# A minibinder against ACP synthase

The target is ACP synthase.

Target sequence: MKALSIRQPWVELILRGRKTIEVRKWNTRFRGRFLLHASKKVDDISFEGIDKDDLVRGAIVGSAILKDVIIYNTKEEFERDYEKHLSKNFPKSPMFGFLLEDVRRFERAIRVKGKLGFFEVSVEGLEGEE

Starting binder sequence: QLQNLSPEQKRQLYKEQLKEILEFVMDDYDDEEIDDIAEDIVNFFLSPDFDDIDEDNAVEEIAEYYFTPKQKRRLRKFRKRLRRLLRKIQKLKQ

The predicted pose of the binder on its target:
């Protein structure tokens, strides 16, 4: 099953439903359910209600559906979706917004080493995690 | 010379060239860690679900994911080599 590694606090914001678009500098043809992996890295940014000391790192924490990819060709296009992606920086054109649906938090985090991009994780160890 | 190599042989060659760069940039990592990271990078750029990425963005994606600020500074000496190598890796998808 595919997983995507995402830095904290961004993956926690996804799990709470506050962030519905994940932003990347690359596109993908993949659509469907994937695992949310919390990377070992925590960005130096603060959000109300999020305590950095409580954030899970280096583990699979849930799942979501990649519904569609939005292409942001301009800063104005990107900023119109700020309430969904929560990112203030538009470093290059284009940027890609991964529209997420049906986000599910797992009861237990599963320690897994993260990889670049979408990576495969064995589902045999995850079959009871819905 | 490269025309005589199979795609799998080219993949292994490019992975070894990538490891050479990573060894200079990430000088505090052991050989197994470097090999794992190199394999992950190659698999990312060869994934059928991944559209080709501009080589400069590809270098930035790797640097953002794997490197500390100190290692990003070391990368400057190898940026052109890494950029060309990632272009070669992406061409293997075709």
């Amino acid at each position: 099953m595919k997983a995507l590694s995402i830095r904290q606090p961004w993956v926690e914001l996804i799990l709470r439903g506050r962030k519905t678009i994940e932003v990347r500098k690359w596109n993908t043809r993949f659509r469907g359910r994937f695992l949310l992996h919390a990377s070992k890295k925590v960005d130096d940014i603060s959000f109300e209600g999020i305590d950095k000391d409580d954030l899970v790192r280096g583990a699979i924490v849930g799942s979501a559906i990649l519904k569609d990819v939005i292409i942001y060709n301009t800063k104005e296009e990107f900023e119109r979706d700020y309430e969904k992606h929560l990112s203030k920086n538009f470093p290059k054109s284009p940027m890609f917004g991964f529209l997420l649906e049906d986000v599910r938090r797992f009861e237990r985090a599963i320690r897994v080493k993260g990889k670049l991009g979408f990576f495969e994780v064995s589902v045999e160890g995850l079959e009871g995690e819905e | 010379q490269l025309q005589n190599l199979s795609p799998e042989q080219k993949r292994q060659l490019y992975k070894e060239q990538l490891k050479e760069i990573l060894e200079f940039v990430m000088d505090d990592y052991d050989d197994e860690e470097i090999d794992d990271i190199a394999e992950d990078i190659v698999n990312f750029f060869l994934s059928p679900d991944f559209d080709d990425i501009d080589e400069d963005n590809a270098v930035e994606e790797i640097a953002e994911y794997y490197f500390t600020p100190k290692q990003k500074r070391r990368l400057r000496k190898f940026r052109k080599r890494l950029r060309r190598l990632l272009r070669k890796i992406q061409k293997l998808k075709q």

All structures and outcomes described here are computed predictions, and none has been tested in the laboratory.

## Around target L116 and W26

Variant 1 combines the binder changes I41→L and F67→M, and is predicted to bind about as tightly as the starting design. Position 41, in helix 2, only grazes target L116 with either side chain. In the loop after helix 3, F67 hardly reaches target K41, whereas M67 forms a backbone hydrogen bond with it. Elsewhere, binder Y65 gains a hydrogen bond to target S5, and binder Y66 stops resting against target L116. The starting design remains the template, the design on which new changes are made.

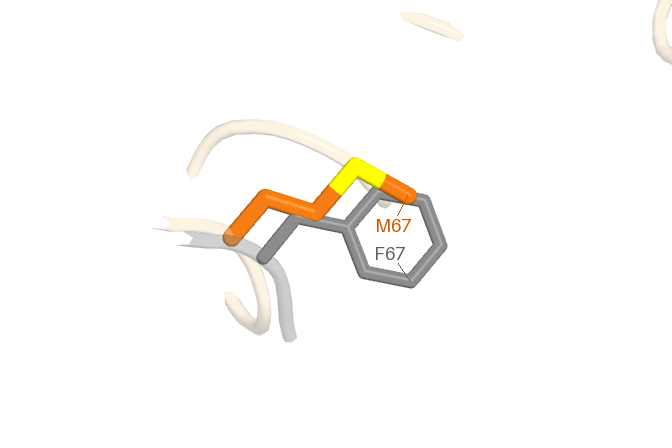
The F67→M site, with no target residue near enough to draw; in close-ups the old side chain is gray, the new one orange and target residues blue. Dashes in these pictures mark polar contacts in a single prediction; the description keeps to bonds found in a majority of the models.

Variant 2 makes the change Y65→L in helix 3, and the modelled interaction is essentially unchanged. The tyrosine lies against target S5, K115 and L116, hydrogen-bonds to the backbone of G114 and K115, and makes a backbone hydrogen bond to K41. Leucine keeps only the packing with K115 and L116. Binder D40 and I41 now settle against target L116, while binder I53 leaves target W26. The gains may offset the losses, or the tyrosine's hydrogen bonds may be worth little. The template keeps Y65.

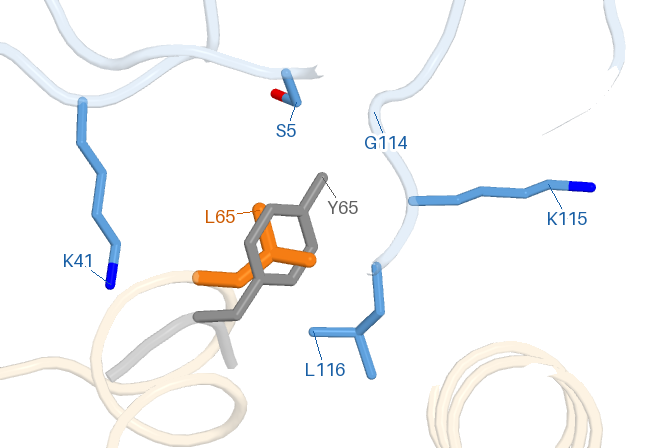
Y65→L with target S5, K41, G114, K115 and L116.

With F44→I and E61→D, variant 3 comes out far behind in the prediction. In the template, F44 in helix 2 covers target W26, L116 and G117, while E61 in helix 3 hydrogen-bonds to W26 and lies against both W26 and L116. The variant cannot be placed reliably on the target, so its contacts are unknown. Both replacements are shorter and may fall short of this patch, but their effects cannot be separated. Neither is kept.

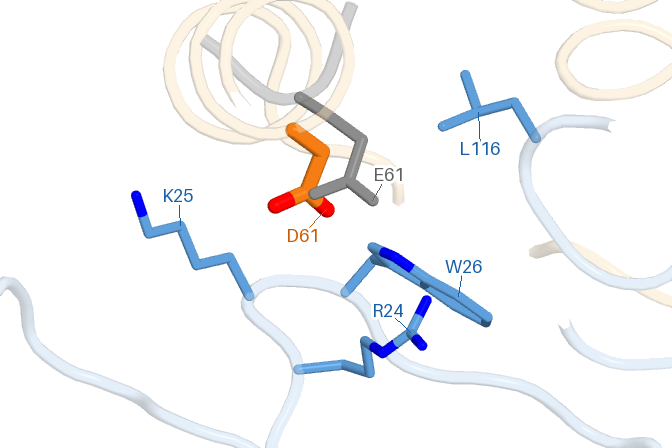
E61→D with target R24, K25, W26 and L116.

## Binder helix 3 and the target's basic side chains

Variant 4 carries D56→E, which leaves predicted binding about where it was. D56, in helix 3, only brushes target K92, and the longer glutamate finds no lasting partner. The position appears peripheral, and the template stays as it is.

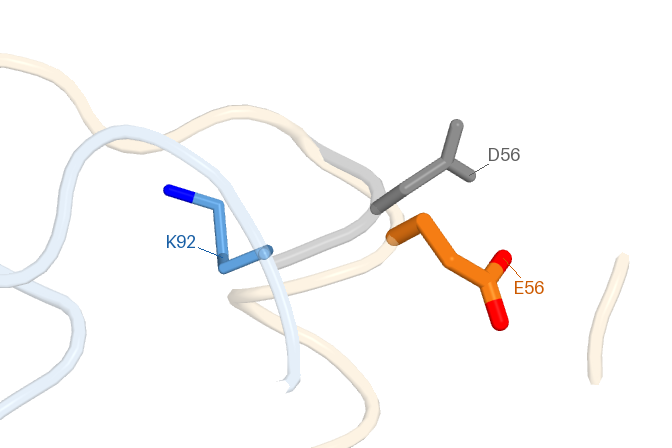
D56→E with target K92.

Variant 5 pairs D56→A with E64→D and finishes level with the template in the prediction. Alanine, like aspartate, makes only glancing contact with target K92. Binder E64 forms backbone hydrogen bonds to target R7 and K41; D64 keeps the one to R7 and adds a salt bridge to target K25. With several basic residues nearby, a shorter acid can apparently find a partner of its own. Neither change is carried forward.

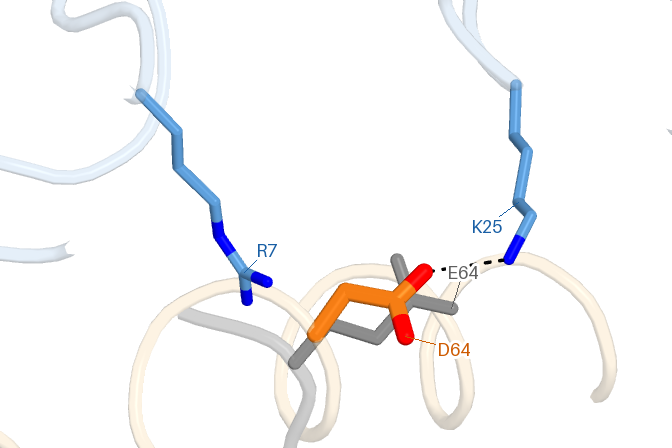
E64→D with target R7 and K25.

In variant 6, E61→D comes with F67→Q, and the modelled interface deteriorates sharply. No dependable bound arrangement emerges, and both changes are dropped. In the template, F67 only skims target K41, whereas E61 engages target W26 and L116. Since variant 3 shares both E61→D and this outcome, the aspartate is the likelier cause, although it is not tested alone. It may hold its charge near a nonpolar surface without reaching the tryptophan's hydrogen-bond donor.

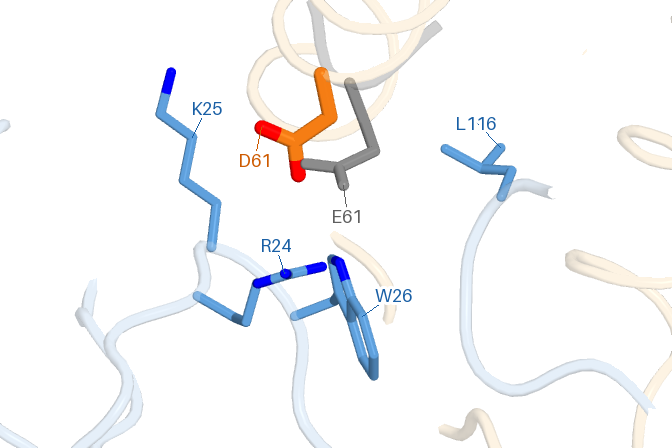
E61→D as made in variant 6, with target R24, K25, W26 and L116.

## The loop facing target R29, and the adjoining helix

Variant 7 introduces I41→L and D51→Y, with no clear effect on predicted binding. L41 again only grazes target L116. In the loop between helices 2 and 3, D51 forms a salt bridge with target R29. Tyrosine instead lies along target N27, T28 and R29 and hydrogen-bonds to N27, including backbone to backbone. Binder E61 gains contact with target K25, while it and binder Y66 lose their packing with L116. The salt bridge at position 51 thus seems replaceable by other contacts. The template is unchanged.

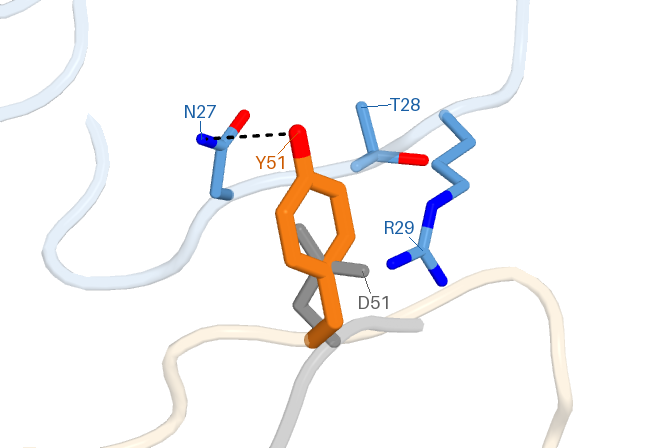
D51→Y with target N27, T28 and R29.

E61→A and Y65→Q together make variant 8, whose modelled interaction is about as strong as the template's. Alanine gives up the hydrogen bond to target W26 and scarcely reaches W26 or L116. Glutamine retains the backbone hydrogen bond to target K41 and the packing with K115 and L116, and binder Y66 gains a hydrogen bond to the L116 backbone. The bond from E61 is dispensable in this setting, so its loss alone probably does not explain variants 3 and 6. Neither change is adopted.

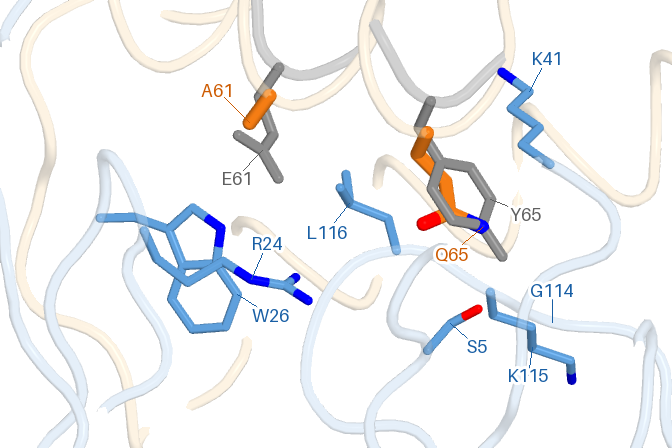
Y65→Q and E61→A with target S5, R24, W26, K41 and G114 to L116.

Variant 9 has the single change D49→K and is predicted to bind far more weakly. In the binder loop, D49 forms a salt bridge with target K2, makes backbone hydrogen bonds with T28 and R29, and rests against F30. With lysine there, the binder has no well-defined position on the target. A plausible reason is that the reversed charge turns attraction to target K2 into repulsion, with R29 also close by. D49 stays.

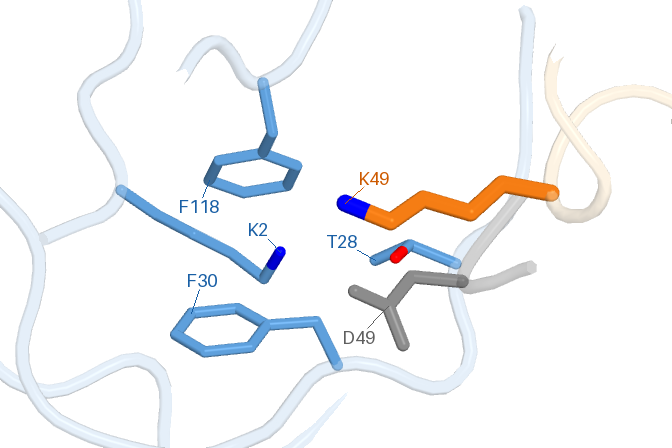
D49→K with target K2, T28, F30 and F118.

For variant 10, with E60→D and L86→I, the modelled interface holds steady. E60 in helix 3 forms salt bridges with target K25 and K92, and the shorter D60 reaches only K25. Binder D54 takes over the pairing with K92 and binder N57 settles against K25, which may make up the difference. Position 86, in helix 4, has no persistent target contact with either residue. The template stands.

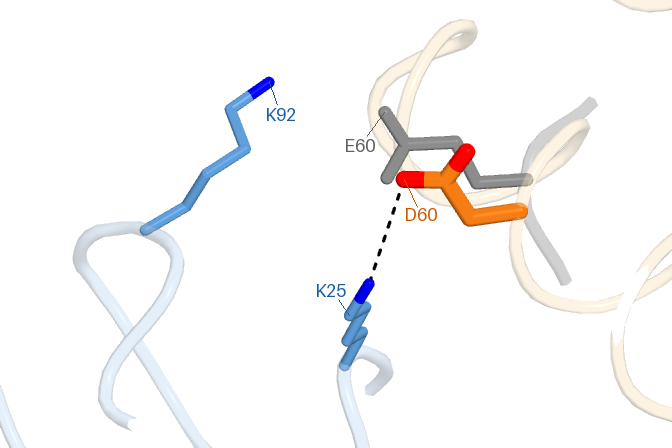
E60→D with target K25 and K92.

## The target's G114–L116 and W26–F30 segments

Variant 11 makes the change Y65→F and is predicted to bind more tightly. Removing the hydroxyl gives up the hydrogen bonds to the backbone of target G114 and K115. The ring still lies against target S5, K115 and L116, and now against G114 too. A buried hydroxyl must shed its water, and its hydrogen bonds here may not repay that cost. Since leucine only matches tyrosine, the site seems to favor a side chain that is both nonpolar and aromatic. This variant becomes the template.

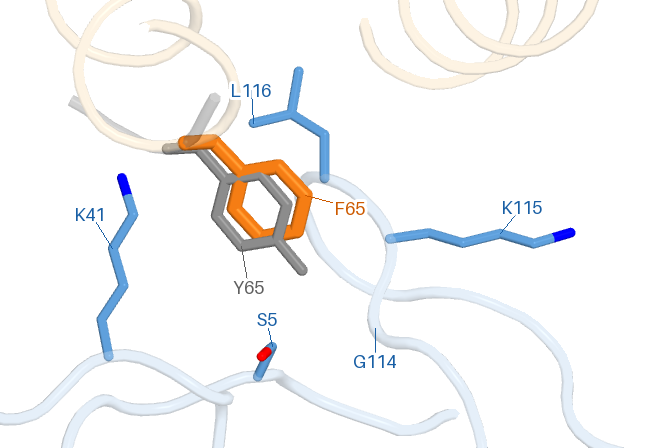
Y65→F with target S5, K41, G114, K115 and L116.

In variant 12, E32→S and Y66→A together are predicted to impair binding. Position 32, in helix 2, has no regular contact with the target before or after. Y66 leans on target L116, and alanine loses that contact. This points toward position 66, yet variants 1 and 7 lose the same contact without harm while keeping the tyrosine. The ring may also support the binder's own structure, or E32→S may contribute. Both changes are discarded.

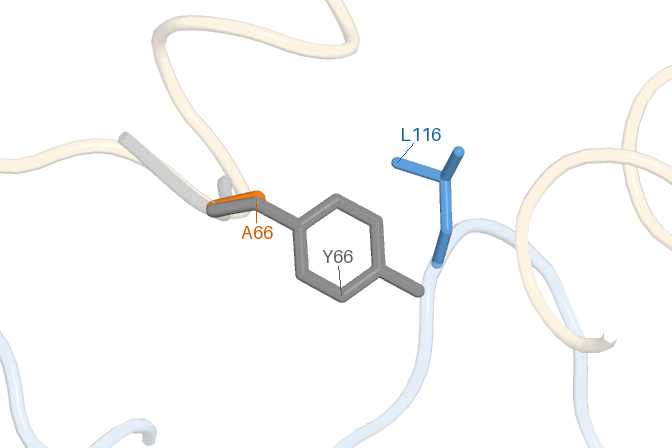
Y66→A with target L116.

Variant 13 joins D51→E with N57→D, and the modelled interface improves. At position 51, the salt bridge to target R29 gives way to a hydrogen bond and packing with target N27. N57 lies against target K25 in the current template, whereas D57 lies against target K92 and forms a salt bridge with it. Binder K93 also comes close to the like charge of target R29. Extra reach at 51 and an extra acid facing a basic surface could each help, and neither is isolated. Both enter the template alongside F65.

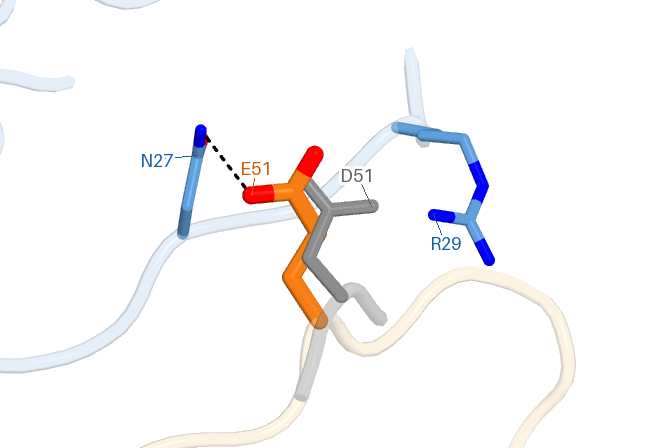
D51→E with target N27 and R29.

With D49→W and F65→Q in variant 14, the modelled interaction gets much weaker. Tryptophan preserves the backbone hydrogen bonds with target T28 and R29 and touches K2, R29 and F30, but cannot form the salt bridge to K2. Glutamine contacts only target L116, giving up the ring's packing with S5, G114 and K115 and the backbone hydrogen bond that F65 makes to K41 in this template. A new hydrogen bond from binder Y66 to the L116 backbone does not make up for this. Both changes may contribute, and neither is kept.

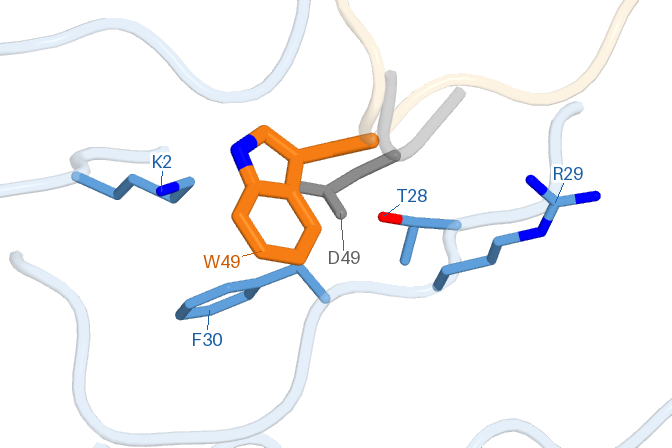
D49→W with target K2, T28, R29 and F30.

Variant 15, carrying D57→G and F67→D, comes out behind in the prediction. Glycine loses the salt bridge and packing with target K92, and its flexibility may also loosen helix 3. Position 67 remains at the fringe of target K41. Binder D40 and I41 gain contacts with target L116, but binder I53 leaves target W26, and binder E64 loses the salt bridge it has with target R7 in this template. The direct contacts suggest position 57 as the cause, without isolating it. The template keeps D57 and F67.

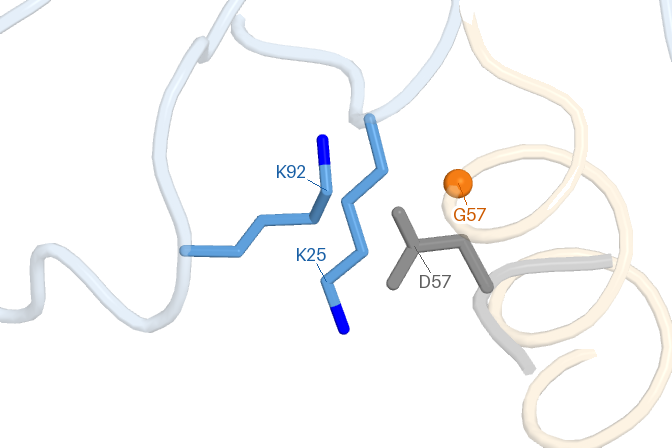
D57→G with target K25 and K92.

## From binder helix 1 to target R7 and W26

The change in variant 16 is E8→Q, and predicted binding stays much the same. Neither residue at this helix 1 position has a lasting contact with the target, which probably explains why removing the charge matters so little. The change is not retained.

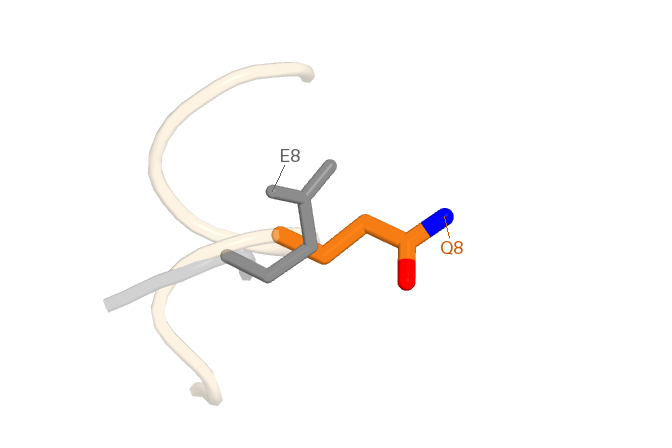
The E8→Q site, with no target residue close enough to show.

Variant 17 combines I53→W with E64→W and is predicted to bind much more weakly. W53, in the loop, rests against target W26 as isoleucine does. W64 keeps the backbone hydrogen bonds to target R7 and K41, but replaces the salt bridge to R7 with simple packing. The contacts do not fully explain so large a drop. Lost negative charge and the difficulty of fitting bulky rings are both possible reasons. The template is left as it was.

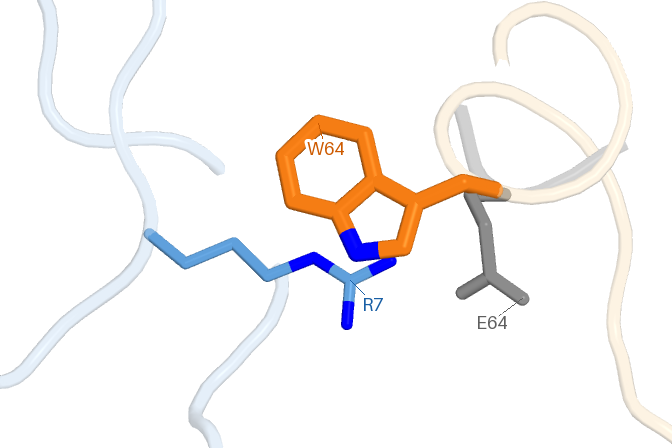
E64→W with target R7.

When E61→L accompanies F65→Q in variant 18, the modelled interface deteriorates. Leucine still lies against target W26 but cannot hydrogen-bond to it. As in variant 14, Q65 touches only target L116 and loses S5, K41, G114 and K115. Variant 8 tolerates a similar pair of changes, but it is compared with a template containing tyrosine at 65. Giving up the advantage of phenylalanine may account for the difference, though L61 could share responsibility. Neither change goes forward.

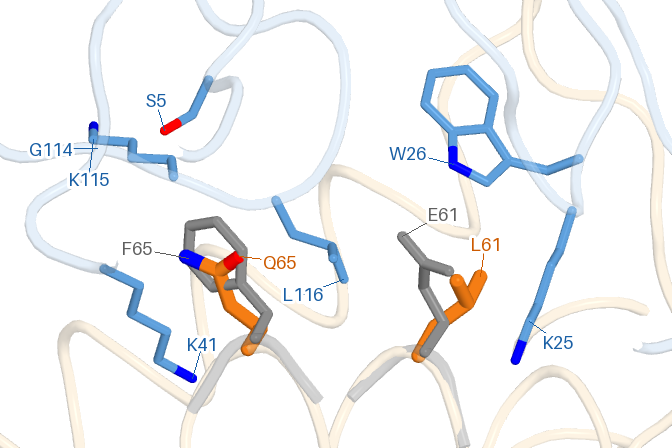
F65→Q and E61→L with target S5, K25, W26, K41 and G114 to L116.

Variant 19 brings together F50→L and I62→V and comes out ahead in the prediction. L50, in the loop, sits against target W26 just as phenylalanine does, and position 62 in helix 3 only grazes target L116 either way. The differences appear elsewhere: binder E51 gains packing with target R29, and binder K93 is no longer near that arginine's like charge. The smaller side chains may let the loop settle more comfortably, but neither change can be credited alone. Both are kept.

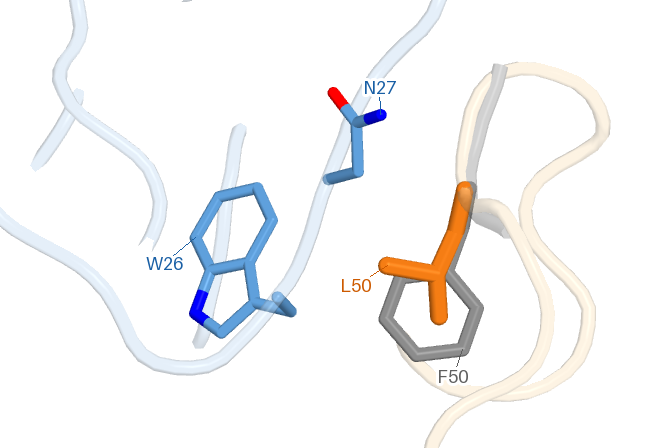
F50→L with target W26 and N27.

## The interface as a whole

Variant 19 is the best design overall, carrying F50→L, D51→E, N57→D, I62→V and Y65→F. It is predicted to bind far more tightly than the starting design, and its interface is modelled with confidence.

Final binder sequence: QLQNLSPEQKRQLYKEQLKEILEFVMDDYDDEEIDDIAEDIVNFFLSPDLEDIDEDDAVEEVAEFYFTPKQKRRLRKFRKRLRRLLRKIQKLKQ

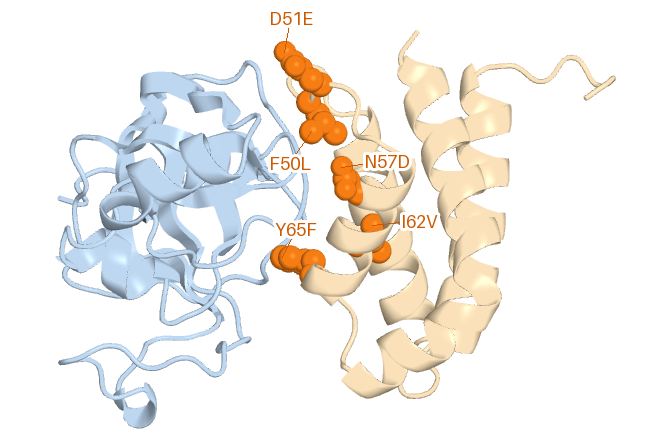
The whole final complex, with the target pale blue, the binder pale orange and the side chains that differ from the start as orange spheres.

The predictions favor a binder that covers target W26 and L116 with nonpolar side chains. Binder F44 spans both, L50 and I53 lie against W26, and Y66 lies against L116. The clearest single gain is phenylalanine at 65, a ring without a hydroxyl set against target S5 and G114 to L116.

Around this patch, the predictions favor acids facing the target's basic residues. The evidence is strongest for binder D49, paired with target K2. In the final model, binder E51 meets target N27 and R29, D57 meets target K92, and E64 meets target R7, while binder E61 hydrogen-bonds to target W26. Binder positions 8, 41, 56, 60 and 86 tolerate the changes tried, without gain.

The predictions argue most directly against a positive charge at binder position 49. On evidence from paired changes, they also disfavor aspartate at 61, tryptophan at 49 or at 53 and 64 together, glycine at 57, glutamine in place of F65, and removal of the rings at 44 or 66.